A surface crowded with carboxylates is costly to cover, because each acid that loses its water needs a new partner. This site on the transcription elongation factor SPT4 homolog from flowering plants (Mesangiospermae) posed that problem to an antibody Fv, with acidic helices and loops broken up by small nonpolar patches. All structures and binding effects here were computed, and would need experiments to confirm them.

Target sequence: MGSSAPPAQIPTSFGHELRACLRCRLVKTYDQFRENGCENCPFFKMDEDPERIVDCTTPNFNGIISVMDPTRSWAARWLRIGKFVPGVYTLAVSEALPDDLQALCEEERVQYAPPKRV

Starting Fv: VH: QVQLVQSGAEVKKPGASVKVSCKASGYTFTNSLMNWVRQAPGQGLEWMGWIYPQEGITNYAQKVQGRVTMTADTSTSTAYMDLRSLRSDDTAVYYCARRYRDPTLRIPRSMDVWGQGTTVTVSS VL: DIVMTQTPLSLSVTPGQPASISCKSSQSLQLTTGYYKLYWYLQKPGQPPQLLIYEASNRASGVPDRFSGSGSGTDFTLKISRVEAEDVGIYYCMQKLSSSRTFGQGTKVEIK

Predicted starting complex, target first:
């Protein structure tokens, strides 16, 4: 079963201003988040409010992986992105969502797991 | 110790432009948004927009969209607001105000530190 | 834009007496989990505005506990339990729910 949803935008260059979504770890440029928001997290409304991009994404991430079939990828299961759309993802973010945006996730009945402390 | 220091008063004619500066100190300039808010004489506060200095990203209020450009120079920790095609109703005090995302605070404080204000007078 | 309406627009208070300012929004500013996109500012005479209350009910650093914020949905209130001379100025509510921030018209508080 391939994805029934379209894949997320793919970064056009890795030398540009890449940011990772703090909830789903999707990696896109700022302009791509401005255009379409986070495809996994439409409730952040990044395409409607640019401040949401600044608050819900981070340039401070470590590692990237391209996941074209997340429902059948062992890497996607290990990274807890198996139910997200195909796209480019970071292996880790070091920052948590701000508390009010975690509350928005609860209101939308979607899961959020903060980054593990090392 | 957090300070925002703005440039001095300006007198302009209709149709001109003005560029107001706001120099920040005492915090990480790139880890914040810089808002611009104006106040016409005897009137309330009107939000104009913000810039994210780390990336040069802007968000403008609809009323000034197309006439305003906000920029930042991260090497001098200075934000700028350039308002073009000035009209008499642009006469106001213009404030910069930061929104800082401190990683140790879970909820950001919106517009917690303000500049002293810059009076711009537009008269023929 | 979300319209913010303050009442009253002007308030004269005897020193030591309470004051109450209402702010109503054209849309709910409340998340169901108890977060509120509503802020209060005080502009003292001749000064820039200063933050008093963030997220409807949290006092900013250095703000005395005689200031309190409350409310939900579209209806918010700032209370000053005992007005002092340094509390004179114009009070503004502001919303941060939409991409375009908007302020109420302001409430001028004066001492009788």
């Amino acid at each position: 079963m391939g994805s029934s949803a379209p894949p997320a935008q793919i970064p056009t260059s890795f030398g540009h201003e890449l940011r990772a979504c703090l909830r789903c770890r999707l990696v896109k440029t700022y302009d791509q988040f401005r255009e379409n928001g986070c495809e996994n997290c439409p409730f952040f409304k990044m395409d409607e409010d640019p401040e949401r991009i600044v608050d819900c994404t981070t340039p401070n991430f470590n590692g990237i992986i391209s996941v074209m079939d997340p429902t059948r990828s062992w890497a996607a299961r290990w990274l807890r992105i198996g139910k997200f759309v195909p796209g480019v993802y970071t292996l880790a973010v070091s920052e948590a969502l701000p508390d009010d945006l975690q509350a928005l996730c609860e209101e939308e009945r979607v899961q959020y797991a903060p980054p593990k402390r090392v | 110790q957090v300070q925002l220091v703005q440039s001095g008063a300006e007198v302009k004619k209709p149709g001109a432009s003005v560029k107001v500066s706001c120099k920040a100190s005492g915090y990480t300039f790139t880890n914040s948004l810089m808002n611009w808010v104006r106040q016409a004489p005897g009137q309330g506060l009107e939000w104009m927009g913000w810039i994210y200095p780390q990336e040069g990203i802007t968000n403008y209020a609809q009323k000034v969209q197309g006439r305003v450009t906000m920029t930042a120079d991260t090497s001098t920790s200075t934000a700028y607001m350039d308002l073009r095609s000035l009209r008499s109703d642009d006469t106001a005090v213009y404030y910069c105000a930061r929104r800082y995302r401190d990683p140790t605070l879970r909820i950001p404080r919106s517009m917690d530190v303000w500049g002293q204000g810059t009076t711009v007078t537009v008269s023929s | 834009d979300i319209v913010m309406t303050q009442t009253p627009l002007s308030l004269s208070v005897t020193p030591g007496q309470p004051a109450s300012i209402s702010c109503k929004s054209s849309q709910s500013l409340q998340l169901t989990t108890g977060y509120y996109k509503l802020y209060w500012y005080l502009q003292k005479p001749g000064q820039p505005p200063q933050l008093l209350i963030y997220e409807a009910s949290n006092r900013a650093s250095g703000v005395p506990d005689r200031f309190s914020g409350s409310g939900s949905g579209t209806d918010f209130t700032l209370k000053i339990s005992r007005v002092e001379a340094e509390d004179v100025g114009i009070y503004y509510c502001m919303q941060k729910l939409s991409s375009s921030r908007t302020f109420g018209q302001g409430t001028k508080v004066e001492i009788k």

Residues were numbered sequentially along each chain, and binder residues are marked heavy or light. At the start, heavy Arg99, light Lys96 and light Arg101 all formed salt bridges with target Glu51, while light CDR-L1 lay along the target helix running from Asp99 to Glu107. Each trial made replacements in the best design so far, the incumbent.

In trial 1, introducing heavy p.Trp50His and light p.Leu31Lys/p.Thr32Arg sharply lowered the predicted affinity. Heavy Trp50 had rested on target Pro50 and Glu51, and both light residues on target Glu107. The variant could not be placed reliably, so its contacts were unknown. Positive charge near an acid was apparently not enough to carry this combination.

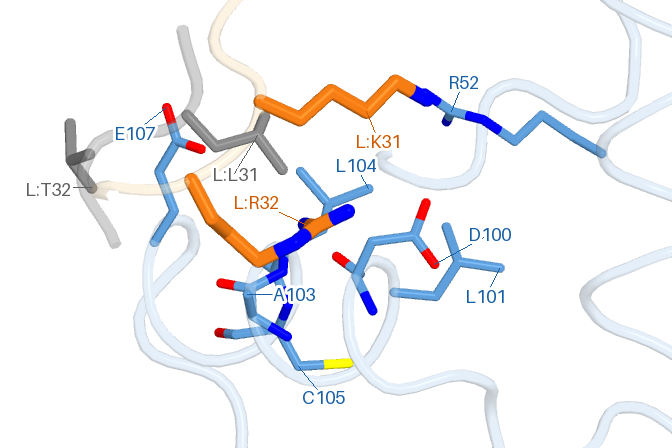
Light p.Leu31Lys/p.Thr32Arg laid onto the earlier pose near target Asp100, Leu104 and Glu107, with old side chains gray, new ones orange and target residues blue. Each close-up shows one of several predicted models, with close polar atoms joined by dashes; the text counts only contacts that most of the models share.

With heavy p.Trp50Tyr and light p.Thr32Leu/p.Tyr35Glu in trial 2, the binder was expected to bind less tightly. Heavy Tyr50 traded the indole's packing for hydrogen bonds to target Asp49 and the Glu51 backbone, and light Leu32 added contact with target Glu108. Light Tyr35 had covered target Asp99, Asp100 and Ala103, whereas glutamate met only Asp100. Lost aromatic surface and acid facing acid were both plausible costs.

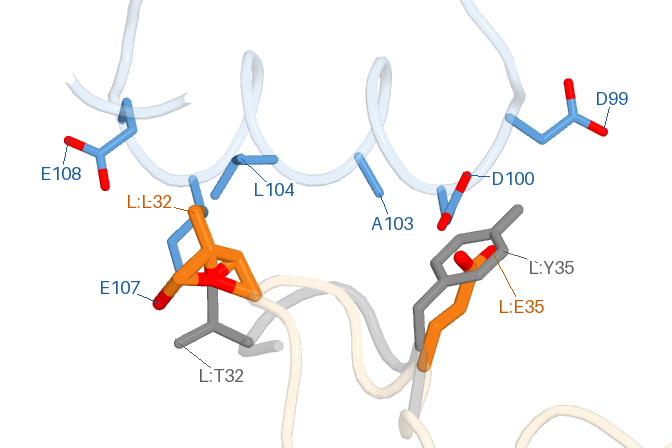
Light p.Thr32Leu/p.Tyr35Glu beside target Asp100, Ala103, Glu107 and Glu108.

In trial 3, heavy p.Leu33Lys and light p.Leu31Glu/p.Ser99Gly made for a far worse predicted binder. The original residues had touched target Glu51, Glu107 and Asp49, respectively, and no dependable pose emerged for the variant. The lysine may have crowded the cations already around target Glu51, or the glutamate may have repelled target Glu107.

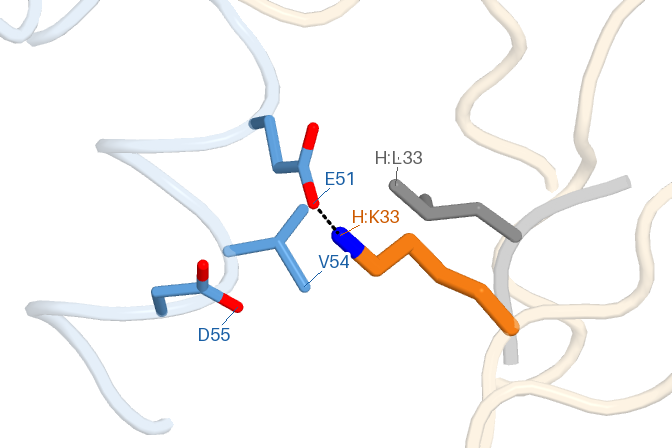
Heavy p.Leu33Lys beside target Glu51, Val54 and Asp55.

The computed affinity of the heavy p.Tyr52Phe/p.Ile107Leu variant in trial 4 came out about even with the incumbent, which was retained. Phenylalanine lay against target Val54 as tyrosine had, suggesting that the hydroxyl mattered little. Neither side chain at heavy position 107 made lasting contact with the target.

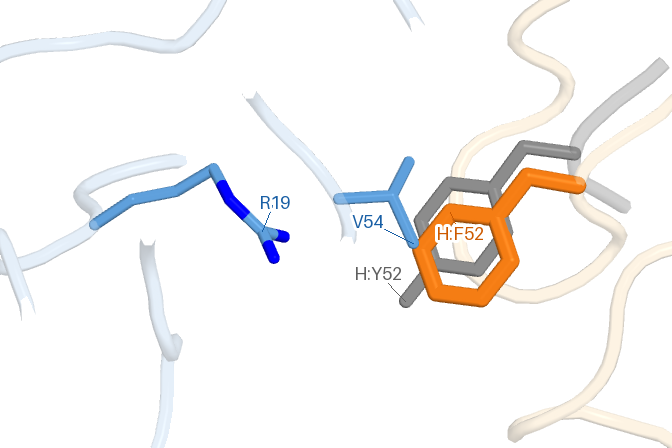
Heavy p.Tyr52Phe with target Arg19 and Val54.

Introducing heavy p.Arg101Leu and light p.Leu31Ala/p.Arg101Val in trial 5 greatly lowered the modelled affinity. Heavy Arg101 had contacted target Pro98, light Leu31 had contacted target Glu107, and light Arg101 had paired with target Asp49 and Glu51. Valine cannot form those salt bridges, a likely cost, although the variant's binding geometry remained uncertain.

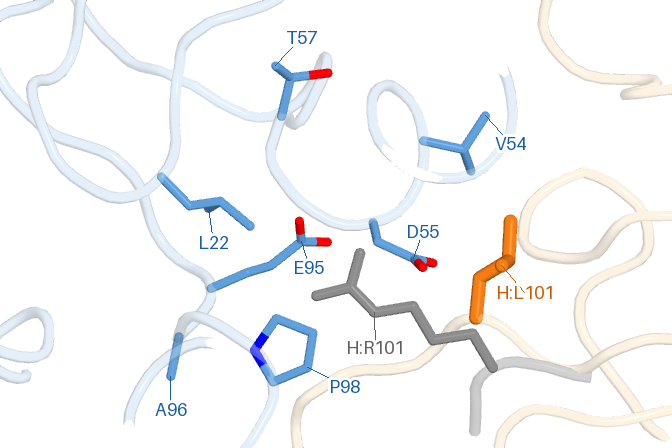
Heavy p.Arg101Leu near target Asp55, Ala96 and Pro98.

With heavy p.Tyr52Phe/p.Ile107Thr in trial 6, the binder was expected to bind about as tightly, and the incumbent stayed. Heavy Phe52 reached target Tyr30 as well as Val54, and heavy Thr107 grazed target Asp99. Elsewhere, heavy Gln54 gained a hydrogen bond to target Arg19 while light Thr32 lost its backbone bond to target Glu107, changes that may have cancelled.

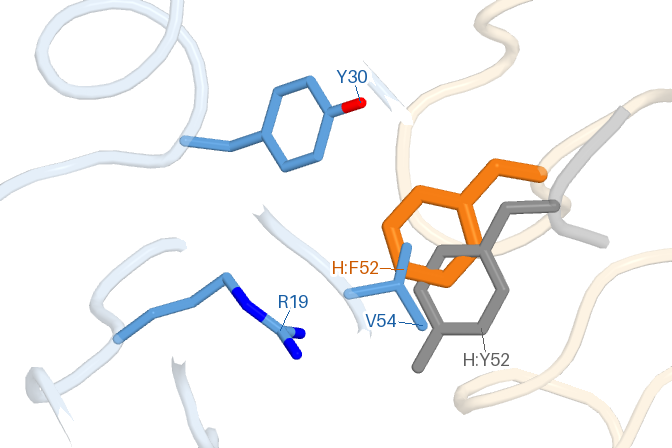
Heavy p.Tyr52Phe with target Arg19, Tyr30 and Val54.

In trial 7, heavy p.Leu33Tyr/p.Tyr52Asp and light p.Tyr35Arg were predicted to make a much worse binder. The replaced side chains had supplied packing against target Glu51, Val54 and the helix around Asp100, respectively. No trustworthy pose resulted, leaving extra bulk beside target Glu51 and a new acid near an acidic surface as possible causes only.

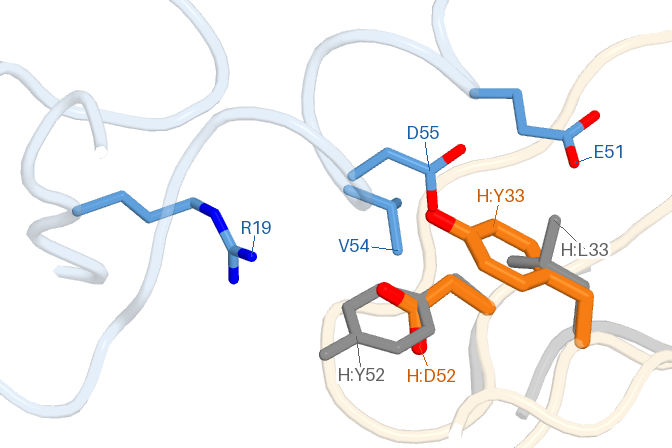
Heavy p.Leu33Tyr/p.Tyr52Asp laid onto the earlier pose near target Arg19, Glu51, Val54 and Asp55.

The predicted affinity of the heavy p.Glu55Lys/p.Arg99Tyr variant in trial 8 came out far behind the incumbent. Heavy Glu55 had paired with target Arg19, despite lying near target Glu17, and heavy Arg99 had bridged target Glu51 and Asp55. The new complex could not be modelled with confidence, but neither replacement had the charge to preserve those pairings.

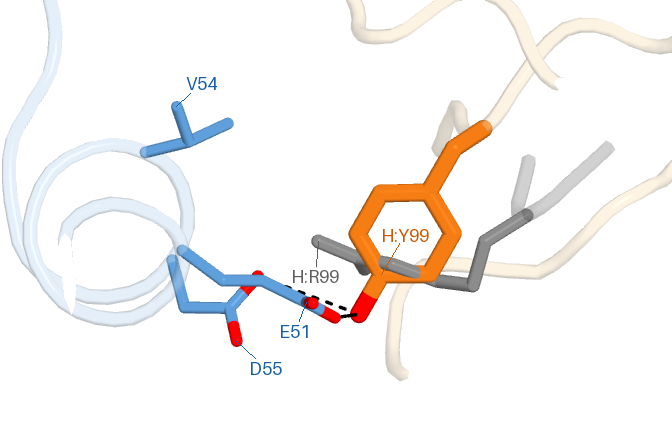
Heavy p.Arg99Tyr beside target Glu51, Val54 and Asp55.

Introducing heavy p.Tyr52Met and light p.Ser98Thr in trial 9 lowered the computed affinity. Methionine kept the contact with target Val54 and extended to Tyr30 and Pro50, while light position 98 lost its faint contact with target Asp49. Heavy Trp50 also came away from target Glu51, and light Thr32 from target Glu107, which may have outweighed the contacts gained.

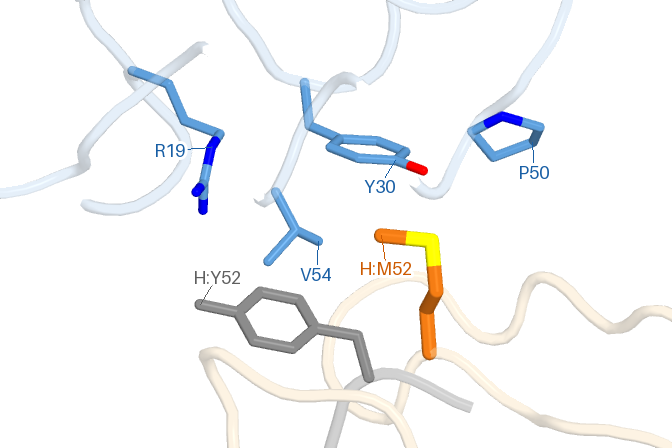
Heavy p.Tyr52Met among target Arg19, Tyr30, Pro50 and Val54.

With heavy p.Leu33Arg/p.Ile57Leu and light p.Glu55Asp in trial 10, the binder was expected to bind far less tightly. Heavy Leu33 had lain against target Glu51, heavy Ile57 against target Tyr30, and light Glu55 near target Asp100. As in the variants with lysine or tyrosine at heavy position 33, no reliable pose emerged. That hinted at limited room there, although the position was never changed alone.

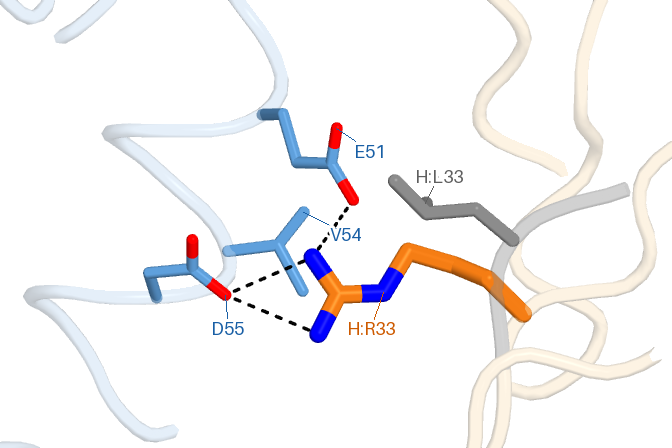
Heavy p.Leu33Arg beside target Glu51, Val54 and Asp55.

In trial 11, heavy p.Tyr52Ser and light p.Gln30Arg made for a far better predicted binder, which became the incumbent. Light Gln30 had lacked a steady partner, whereas arginine formed a salt bridge with target Glu107. Heavy Ser52 gave up the ring's contact with target Val54, and heavy Arg109 gained a salt bridge to target Asp55 and packing against Pro98. The new charge pairs plausibly drove the gain, but the effects of the two replacements could not be separated.

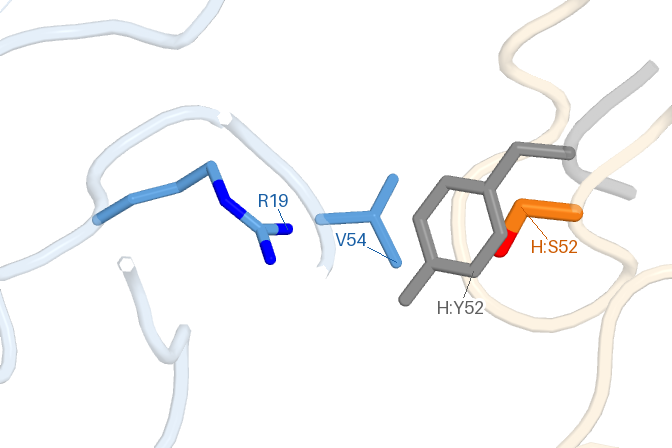
Heavy p.Tyr52Ser with target Arg19 and Val54.

The modelled affinity of the heavy p.Asn59Pro and light p.Tyr35Gln/p.Ser99Gly variant in trial 12 came out behind the new incumbent. Heavy Pro59 still met target Pro50, and light Gly99 exchanged contact with target Asp49 for a main-chain hydrogen bond to Glu48. Light Gln35 only brushed target Asp100, where tyrosine had covered it and Ala103. Losing that cover, along with the light Arg30 salt bridge, may explain the decline.

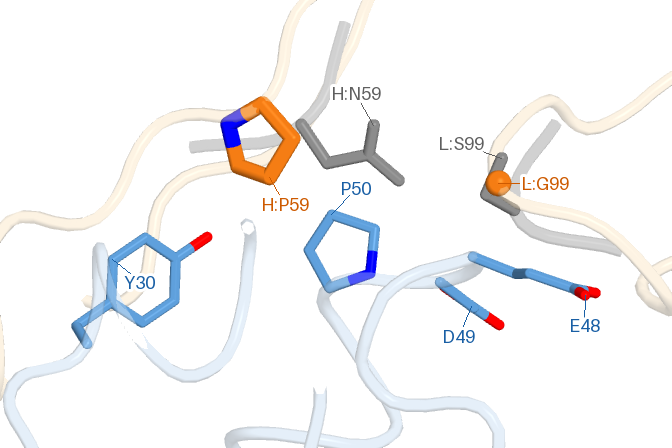
Heavy p.Asn59Pro and light p.Ser99Gly near target Tyr30, Glu48, Asp49 and Pro50.

Introducing heavy p.Arg109Gln and light p.Lys96Ser/p.Arg101Lys in trial 13 steeply lowered the predicted affinity. Heavy Arg109 had bridged target Asp55 and Asp100, but glutamine found no stable partner. Light Ser96 lost the salt bridge to target Glu51, and light Lys101 held that acid but no longer paired with target Asp49. Together the replacements probably left too much negative charge uncompensated.

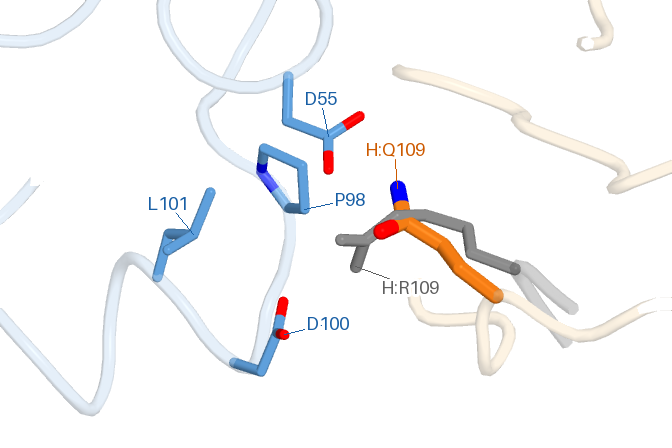
Heavy p.Arg109Gln near target Asp55, Pro98 and Asp100.

With heavy p.Pro103Val and light p.Glu55Gln in trial 14, the binder was expected to bind much less tightly. Valine touched target Pro98 as proline had, and glutamine removed a like charge near target Asp100, so the local contacts did not explain the result. Farther away, light Arg30 lost its salt bridge to target Glu107, possibly reflecting a shift of CDR-L1.

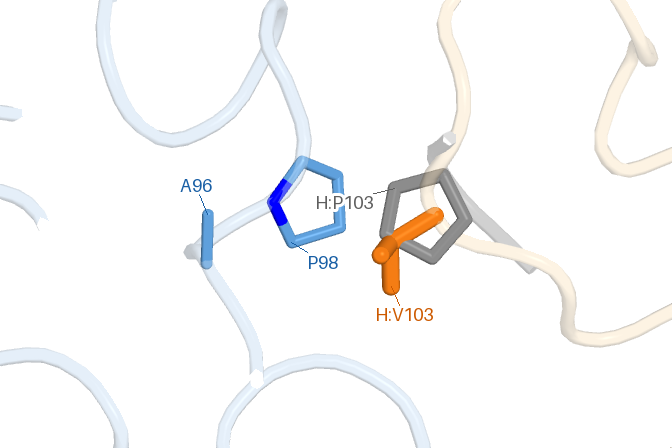
Heavy p.Pro103Val beside target Ala96 and Pro98.

In trial 15, heavy p.Gln54Arg/p.Thr104Tyr and light p.Thr33Lys made for a better predicted binder, and all were carried forward. Heavy Arg54 settled against target Pro59, which glutamine had only grazed, despite the like charge of nearby target Arg19. Heavy Tyr104 reached target Arg117, where threonine had made no steady contact. Light Lys33 kept the backbone hydrogen bond to target Glu107 but lost threonine's side-chain bond. The added packing may have helped, as may new hydrogen bonds from heavy Arg101 to the backbone of target Asp55 and Ala96.

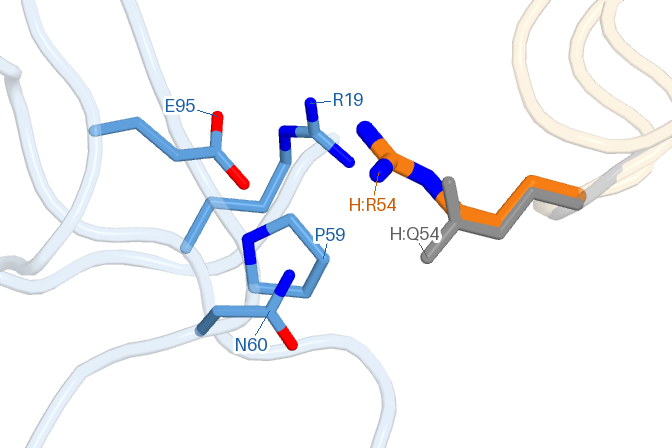
Heavy p.Gln54Arg among target Arg19, Pro59, Asn60 and Glu95.

The computed affinity of the heavy p.Pro103Tyr and light p.Ser99Ala variant in trial 16 came out roughly even, and the incumbent was kept. Heavy Pro103 had no persistent contact in this background, and tyrosine reached target Glu95 and Ala96 without evident net benefit. Light Ala99 touched target Asp49 as serine had, suggesting that the hydroxyl was dispensable.

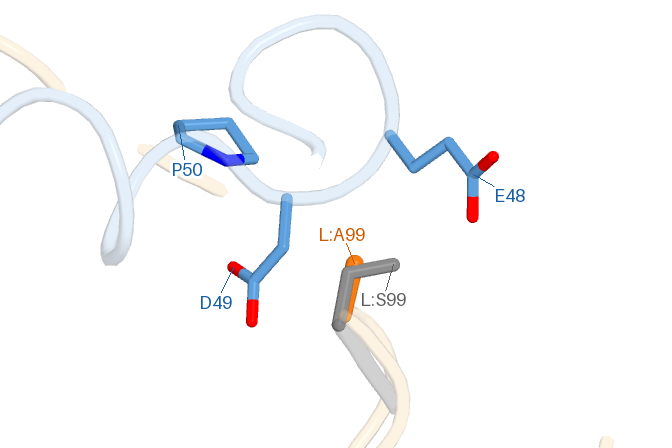
Light p.Ser99Ala beside target Glu48, Asp49 and Pro50.

Introducing heavy p.Ile57Met/p.Arg109Thr and light p.Thr32Leu in trial 17 greatly lowered the expected affinity. Heavy Met57 kept contact with target Tyr30 and added Asp31, while light Leu32 replaced a hydrogen bond to target Glu107 with packing. Heavy Thr109 lost the arginine's salt bridges to target Asp55 and Asp100 and its contact with Pro98. That echoed trial 13 and made the arginine the likeliest loss to matter, though neither trial isolated it.

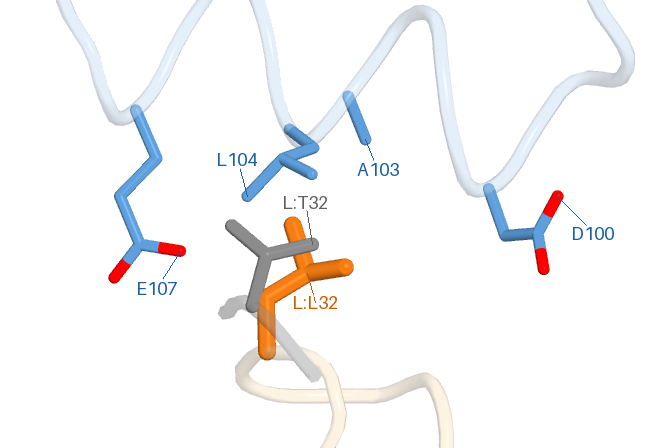
Light p.Thr32Leu near target Asp100, Ala103, Leu104 and Glu107.

The best design overall came from trial 15 and carried heavy p.Tyr52Ser/p.Gln54Arg/p.Thr104Tyr and light p.Gln30Arg/p.Thr33Lys. It was predicted to bind far better than the start, through a confidently modelled interface.

Final Fv: VH: QVQLVQSGAEVKKPGASVKVSCKASGYTFTNSLMNWVRQAPGQGLEWMGWISPREGITNYAQKVQGRVTMTADTSTSTAYMDLRSLRSDDTAVYYCARRYRDPYLRIPRSMDVWGQGTTVTVSS VL: DIVMTQTPLSLSVTPGQPASISCKSSQSLRLTKGYYKLYWYLQKPGQPPQLLIYEASNRASGVPDRFSGSGSGTDFTLKISRVEAEDVGIYYCMQKLSSSRTFGQGTKVEIK

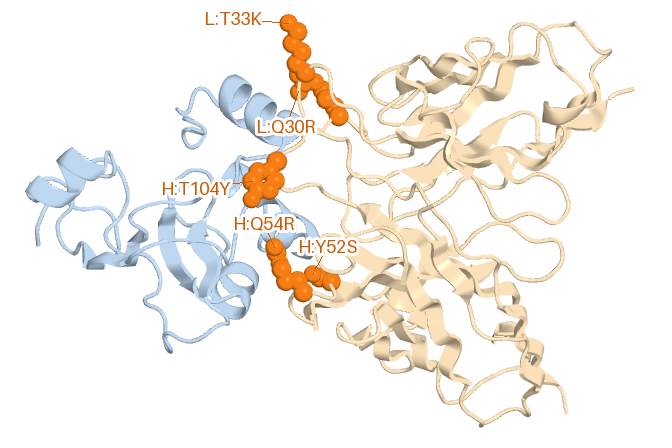
The whole final complex, with the target pale blue, the binder pale orange and side chains that differ from the start as orange spheres.

Taken together, the predictions favored cations placed to pair with particular acids. Heavy Arg99, light Lys96 and light Arg101 served the target's Asp49, Glu51 and Asp55 cluster, and heavy Arg109 spanned target Asp55 and Asp100. Heavy Arg106, light Lys37 and light Arg30 met target Asp99, Asp100 and Glu107, respectively, while acidic heavy Glu55 answered target Arg19. Around these pairs, the favored designs kept leucine at heavy position 33 and aromatic cover from heavy Trp50 and light Tyr35. Heavy position 52 needed no ring when serine came with light Arg30, and heavy Arg54 and Tyr104 extended the packing to target Pro59 and Arg117.

The predictions disfavored combinations that removed salt-bridging cations, put long charged or bulky residues at heavy position 33, or exchanged light Tyr35 for a nonaromatic polar side chain. Adding positive charge at the expense of existing packing also fared poorly. Because every trial combined replacements, these preferences for individual positions remained inferences.